# Designing a minibinder for a periplasmic heavy metal sensor

The target is a periplasmic heavy metal sensor from Acidipila sp. EB88.

Target sequence: MSPDRELEHLTKALNLSSDQQAQIKPILQDRQTQMMQIHEDTSTARPDKMAKMKSLDEASNSKLEAVLTADQKPKYEKMIADRKARMQEMRESHQNGGDAQPQ

Starting binder: MEEEIRELIKKIEELLEELGKDPFVRKPARKVRREFEEVMRNAGNMSPEELLKKLKRLYKELMRIDFNLLTFDVFGEFEEEEEEA

Backbone model:
Amino acid sequence: MSPDRELEHLTKALNLSSDQQAQIKPILQDRQTQMMQIHEDTSTARPDKMAKMKSLDEASNSKLEAVLTADQKPKYEKMIADRKARMQEMRESHQNGGDAQPQ
Amino acid sequence: MEEEIRELIKKIEELLEELGKDPFVRKPARKVRREFEEVMRNAGNMSPEELLKKLKRLYKELMRIDFNLLTFDVFGEFEEEEEEA
């Protein structure tokens, strides 16, 4: 997802102010740049790329929360948790949904 | 050039095997696998330059699929390019 699209989504979901948008945009741009750099590194094995991207995710989330108000932070955390829960649900469905289940 | 071709084939085979195991990208990975197999069947009818160009295109497509998978796995971000959001 492009940084501009993600910023638009966050703005709508969290009612970001113009000042917050200006502070968050470079955080998202930097995250995208680092994601591409990690992926393009042909000397890094895929599990190590995943670990580096997970660290990047955590760092970027912390920077983002520093810009948010006390009311916005739990909404953001819920958005991220919901995204990750949906991802896990989709993964479990694909892994377990190959055959009919007895029960 | 011959060594570059051999290295690229190995990289493509490794990505196809890894991505083919993942049900989330299995469908686009199978499409690239079919294209790769067709290119390899016709390799004797191509110049090394033409073969390398086709292999680079397939590798680029696999890297794009892998990037989308990694970003989904880490960020939970849905990046459907050809399907509904």
């Amino acid at each position: 997802m492009s940084p501009d699209r993600e910023l638009e989504h966050l703005t709508k979901a969290l009612n970001l102010s113009s000042d917050q948008q200006a502070q968050i945009k470079p955080i998202l741009q930097d995250r995208q740049t680092q994601m591409m750099q990690i992926h393009e590194d042909t000397s890094t094995a895929r599990p190590d790329k995943m670990a580096k991207m997970k660290s990047l995710d955590e760092a970027s989330n912390s920077k983002l929360e520093a810009v948010l108000t006390a009311d916005q932070k739990p909404k953001y955390e819920k958005m991220i948790a919901d995204r990750k829960a949906r991802m896990q649900e989709m993964r479990e469905s694909h892994q377990n949904g190959g055959d009919a289940q007895p029960q | 050039m011959e060594e570059e071709i051999r290295e690229l084939i190995k990289k493509i085979e490794e990505l196809l095997e890894e991505l083919g195991k993942d049900p989330f990208v299995r469908k686009p990975a199978r499409k690239v696998r079919r294209e790769f197999e067709e290119v390899m069947r016709n390799a004797g009818n191509m110049s090394p330059e033409e073969l390398l160009k086709k292999l680079k295109r397939l590798y680029k497509e696999l890297m794009r699929i892998d990037f989308n998978l990694l970003t989904f796995d880490v960020f939970g971000e849905f990046e459907e390019e050809e399907e509904e959001a």

All structures and outcomes here come from computation, and none was measured experimentally.

## Trial 1: E18D, F75R, E82F

The starting binder is the first template. Its Glu18, in helix 1, forms a salt bridge with target Arg46; Phe75, in helix 3, rests against target Arg31, Met35, Met53 and Asp57; loop residue Glu82 has no lasting contact. Do E18D, F75R and E82F leave predicted binding intact?

Yes, and they improve it greatly, making this the new template. Arg75 forms salt bridges with target Glu6 and Asp57 and a backbone hydrogen bond with Arg83. Asp18 and Phe82 make no lasting contact, so Arg75's charge pairing is the likeliest explanation, though it is not tested alone.

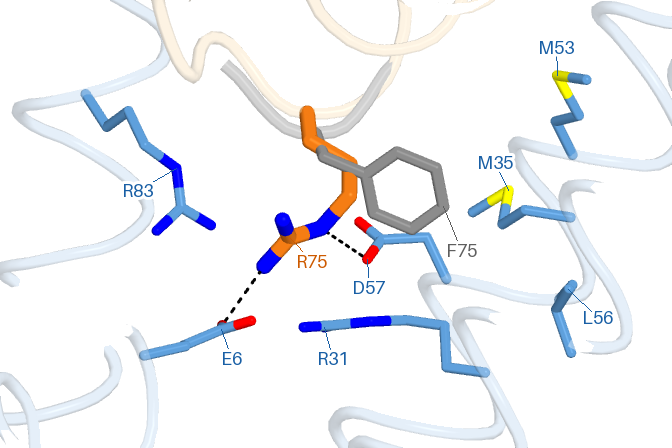
F75R near target Glu6, Asp57 and Arg83, with the old side chain gray, the new one orange and target residues blue. These views use one predicted model apiece and draw its polar contacts as dashes; the description keeps to bonds found in a majority of the models.

## Trial 2: M63E, R75K, E79D

Binder Met63, in helix 3, touches target His39, Arg75 bridges the target's acids, and loop residue Glu79 hydrogen-bonds to the backbone of target Met1. What is the predicted effect of M63E, R75K and E79D on binding?

Decline. Glu63 still touches His39, but Asp79 lets go of Met1 and Lys75 forms neither salt bridge. Lysine may lack the reach and broad hydrogen-bonding tip of arginine.

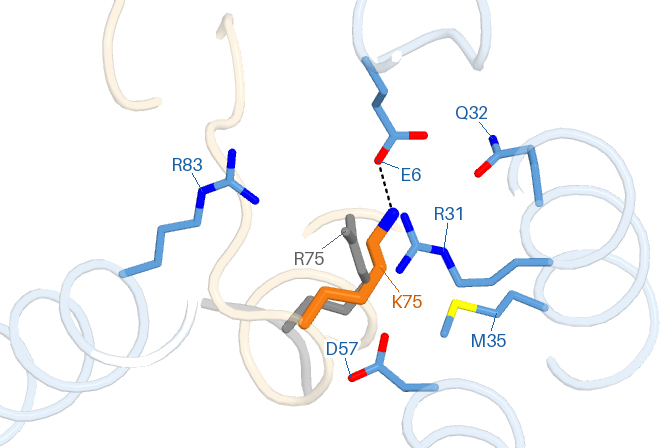
R75K near target Glu6, Arg31, Met35 and Asp57.

## Trial 3: M63Q, V74D, E79I

Binder Val74, in helix 3, nestles against target Met53 and Lys54, while Met63 and Glu79 contact target His39 and Met1. What do M63Q, V74D and E79I do to predicted affinity?

They lower it sharply. Gln63 only grazes His39, Ile79 loses its contact, and Asp74 lies against target Asp57, which loses its salt bridge to binder Arg75. Crowding acids together is a plausible cause.

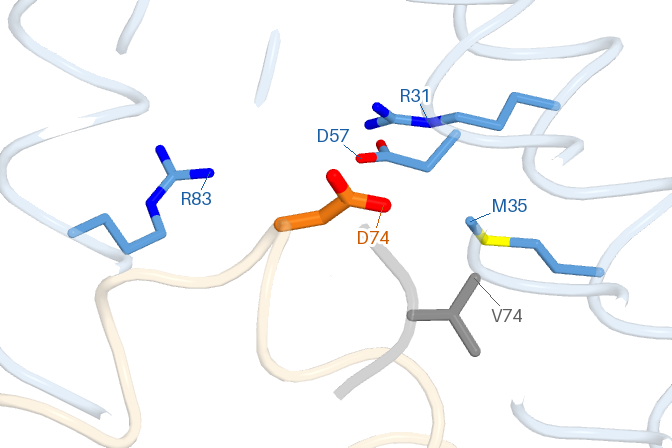
V74D near target Asp57 and Arg83, with the old binder laid onto the new pose.

## Trial 4: V74D

Here only binder Val74, the partner of target Met53 and Lys54, changes. Is V74D predicted to be favorable?

No, strongly unfavorable, so this mutation alone could account for the previous result. Asp74 sits near the like charge of target Asp57, and the binder repositions. Repulsion and lost hydrophobic contact probably both contribute.

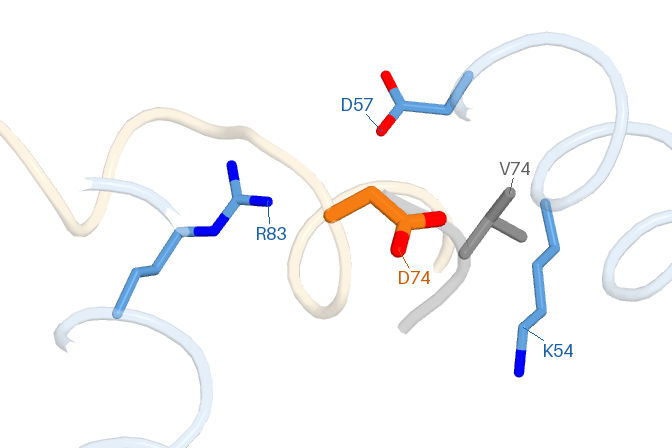
V74D near target Lys54 and Asp57, with the old binder laid onto the new pose.

## Trial 5: F24L, F72M, G76P

Binder Phe24, in a loop, touches target Met90, Arg91 and His94. Phe72, in helix 3, meets target Met87 and Met90, and loop residue Gly76 brushes target Arg83 and Met87. Are F24L, F72M and G76P a good or bad idea for predicted binding?

Bad: it drops steeply. Leu24 keeps the same partners, Met72 trades Met90 for Arg91, and Pro76 meets target Glu6. The binder moves, and its Arg75 loses the Glu6 salt bridge. Rigid proline may distort the neighboring backbone, but the mutations cannot be separated.

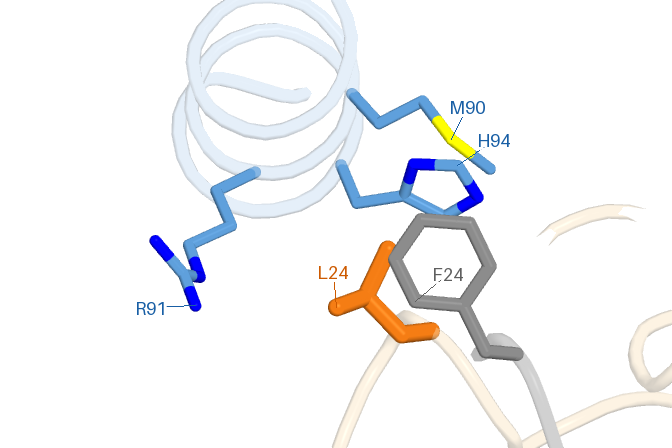
F24L near target Met90, Arg91 and His94.

## Trial 6: F24I

Binder Phe24 lies across target Met90, Arg91 and His94. With F24I, should we expect the binder to improve?

Yes, improvement is expected, and this becomes the template. Ile24 keeps Met90 and Arg91 and gives up His94. A compact, branched side chain may fit better, though the contacts do not explain the gain.

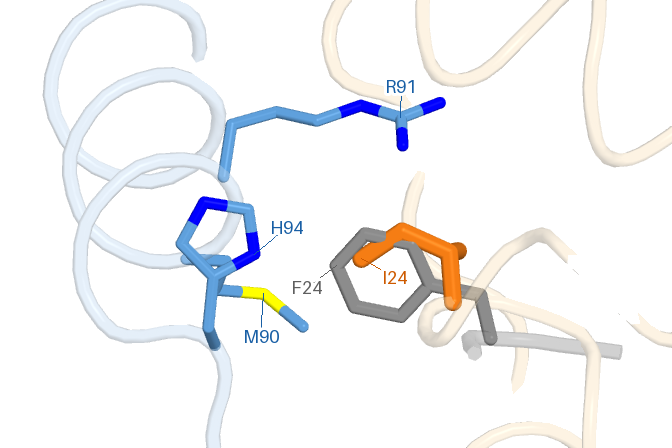
F24I near target Met90, Arg91 and His94.

## Trial 7: I24V, L70M, F78P

Binder Ile24 and loop residue Phe78 both touch target Met90, while Leu70, in helix 3, sits among target His39, Arg46, Met50 and Met53. Do I24V, L70M and F78P leave predicted binding intact?

Yes, essentially untouched, so the template stays. Val24 keeps only Met90, Met70 exchanges His39 for Lys49, and Pro78 leaves Met90 for a backbone hydrogen bond with target Met1. Gains and losses may cancel.

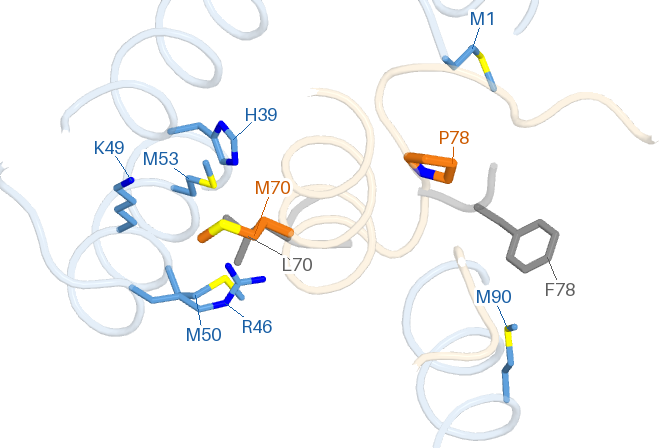
L70M and F78P with target Met1, Lys49, Met50, Met53 and Met90.

## Trial 8: D22S, P23S, F67L

In a binder loop, Asp22 forms a salt bridge with target Arg91 and Pro23 skims target His94. Phe67, in helix 3, covers target Met35, Met36 and His39, with a backbone hydrogen bond to His39. How would you sum up the predicted effect of D22S, P23S and F67L?

A large decline. Ser23 hydrogen-bonds to His94, but Ser22 loses the salt bridge, Leu67 retains only His39, and binder Ile24 loses its contacts. Weakening separate patches together probably outweighs the new bond.

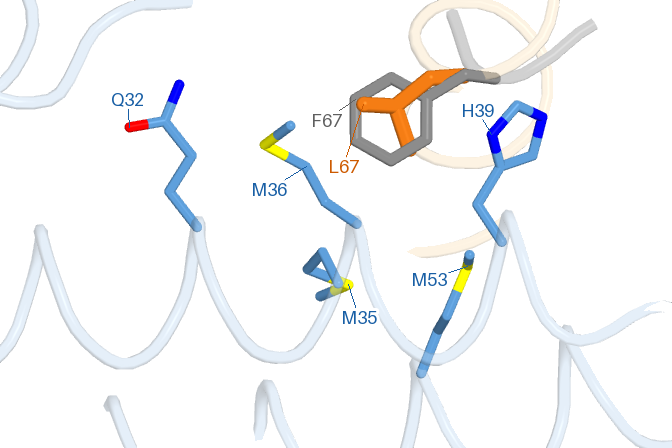
F67L near target Met35, Met36 and His39.

## Trial 9: F67P, F72H, F78L

Binder Phe67 covers target Met35, Met36 and His39, Phe72 meets Met87 and Met90, and Phe78 also touches Met90. What do F67P, F72H and F78L do to predicted affinity?

They lower it drastically. No reliable binding arrangement emerges, so new contacts are unknown. Proline may disrupt helix 3, and polar histidine may suit the methionines poorly.

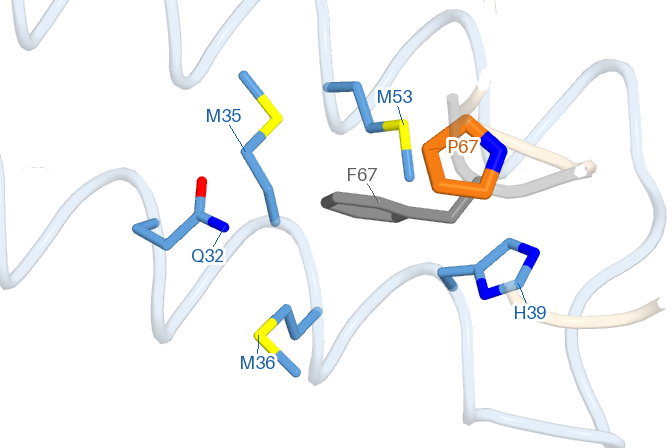
F67P near target Met35, Met36 and His39, with the variant laid onto the earlier design's pose.

## Trial 10: I24W, L70D, E77I

Binder Ile24 touches target Met90 and Arg91, Leu70 sits by target Met50 and Met53, and loop residue Glu77 hydrogen-bonds to the backbone of target Met1. Are I24W, L70D and E77I predicted to be favorable?

No, markedly unfavorable. Trp24 keeps the same partners and Ile77 loses Met1. Asp70 pairs with target Arg46, while binder Asp66 loses its own bridge to that arginine. Placing a charge against methionines is probably costly.

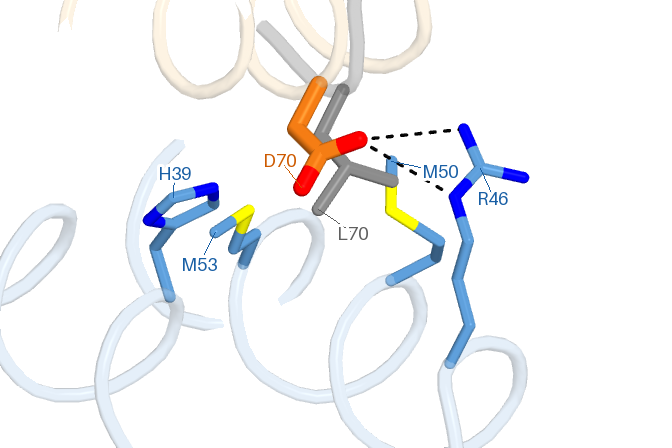
L70D near target Arg46, Met50 and Met53.

## Trial 11: F67W

Binder Phe67 rests on target Met35, Met36 and His39. Is F67W a good or bad idea for predicted binding?

Bad: it drops. Trp67 touches the same residues, but the backbone hydrogen bond to His39 disappears. The larger ring may disturb a close fit.

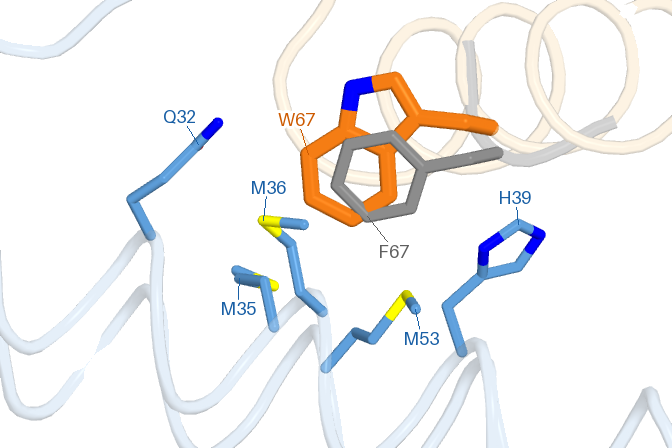
F67W near target Met35, Met36 and His39.

## Trial 12: D22S, L69Y, D73E

Binder Asp22 and Asp73 both form salt bridges with target Arg91. Asp73, in helix 3, also touches target Met50, and nearby Leu69 brushes target Arg46 and Arg91. With D22S, L69Y and D73E, should we expect improvement?

No, expect a large decline. Glu73 keeps its bridge but leaves Met50, and Tyr69 only skims Arg46. Ser22 and binder Ile24 both lose Arg91, suggesting that Asp22 helps anchor their loop.

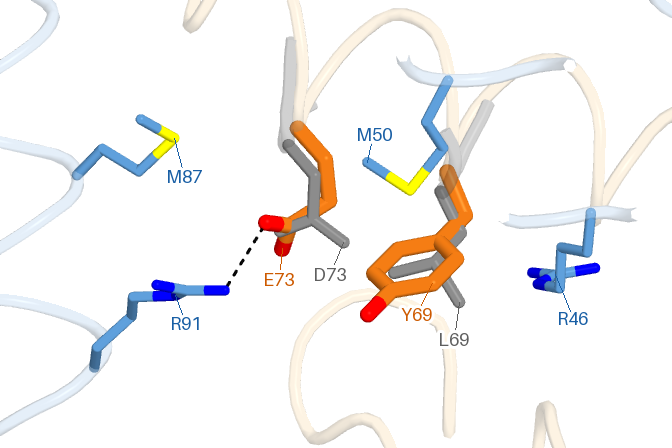
D73E and L69Y near target Arg46, Met50 and Arg91.

## Trial 13: D22T, D66E, L70M

Binder Asp22 pairs with target Arg91. Asp66, in helix 3, hydrogen-bonds to target His39 and pairs with Arg46, and Leu70 touches both. Do D22T, D66E and L70M leave predicted binding intact?

No, they impair it severely. Glu66 keeps its bonds, while Met70 leaves His39 and Arg46 for target Lys49. Thr22 and binder Ile24 lose Arg91. Since L70M was tolerated in trial 7's combination, losing Asp22 is the stronger suspect, though D66E may contribute.

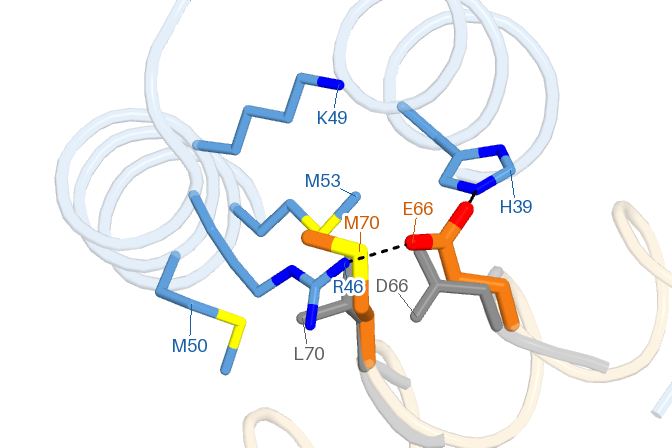
L70M and D66E near target His39, Arg46, Lys49 and Met50.

## Trial 14: D73L

Binder Asp73 touches target Met50 and pairs with Arg91. What is the predicted effect of D73L on binding?

Decline. Leu73 touches both residues but cannot form a salt bridge, so the charge appears to matter here.

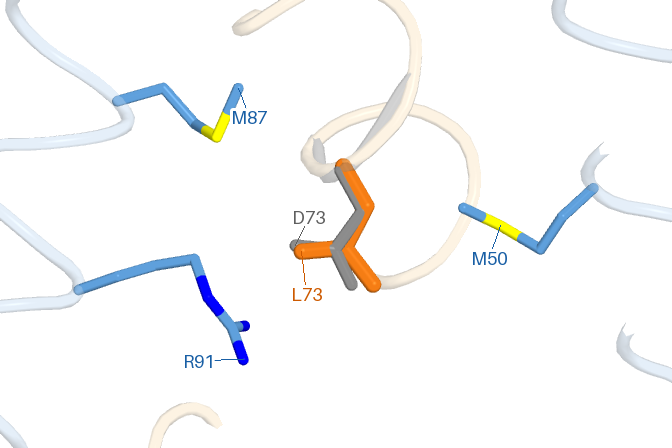
D73L near target Met50, Met87 and Arg91.

## Trial 15: I24V, R75Q, E77P

Binder Ile24 touches target Met90 and Arg91, Arg75 bridges target Glu6 and Asp57, and Glu77 contacts target Met1. What do I24V, R75Q and E77P do to predicted affinity?

They lower it substantially. The binder settles differently: Val24 keeps only Arg91, while Gln75 and Pro77 merely graze target Arg83. Neutral glutamine cannot replace arginine's salt bridges, which probably explains part of the loss.

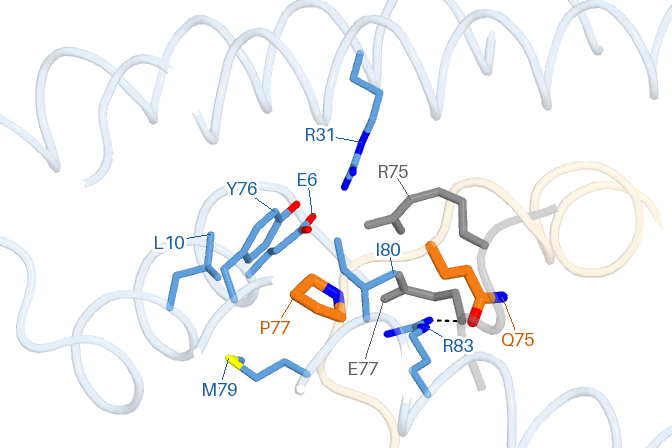
R75Q and E77P near target Glu6, Arg31 and Arg83.

## Trial 16: R26Q, F67Y, E79D

Binder Arg26, in helix 2, has no lasting target contact. Phe67 covers target Met35, Met36 and His39, and Glu79 hydrogen-bonds to target Met1. Are R26Q, F67Y and E79D predicted to be favorable?

No, strongly unfavorable. Gln26 remains uninvolved, Tyr67 keeps its neighbors but loses the backbone bond to His39, and Asp79 only brushes target Ser2. Tyrosine's hydroxyl may suit this patch poorly, though these contacts do not readily explain so large a loss.

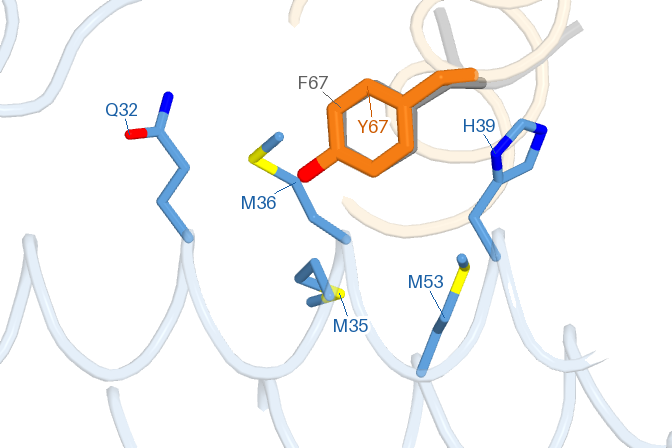
F67Y near target Met35, Met36 and His39.

## The resulting design

The best design comes from trial 6 and carries E18D, F24I, F75R and E82F. It is predicted to bind far better than the starting binder, with a confidently modeled interface.

Final sequence: MEEEIRELIKKIEELLEDLGKDPIVRKPARKVRREFEEVMRNAGNMSPEELLKKLKRLYKELMRIDFNLLTFDVRGEFEEEFEEA

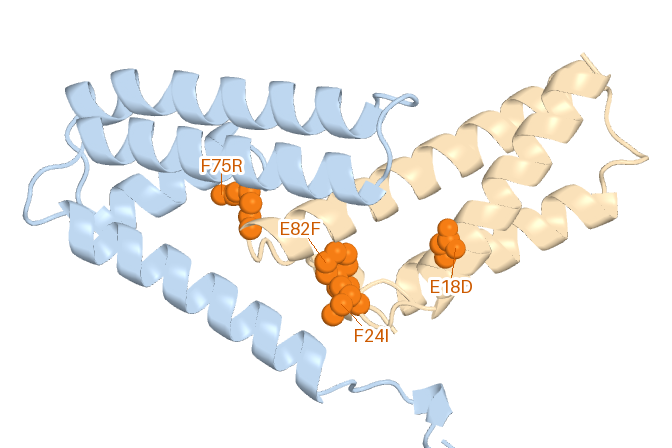
The final complex, with the target pale blue, the binder pale orange and side chains that differ from the start as orange spheres.

## What this target wants

The predictions favor a binder whose helix 3 lays hydrophobic side chains against the target's methionines: Phe67 at Met35 and Met36, Leu70 and Val74 at Met50 and Met53, and Phe72 at Met87 and Met90. At binder loop position 24, they prefer isoleucine to phenylalanine.

Around these, they favor complementary charges: binder Arg75 for target Glu6 and Asp57, Asp66 for Arg46, and Asp22 and Asp73 for Arg91.

Single mutations argue against aspartate at binder position 74, tryptophan at 67 and leucine at 73. Combined mutations suggest, less firmly, avoiding an acid at 70, proline within helix 3, and replacement of Asp22 or Arg75.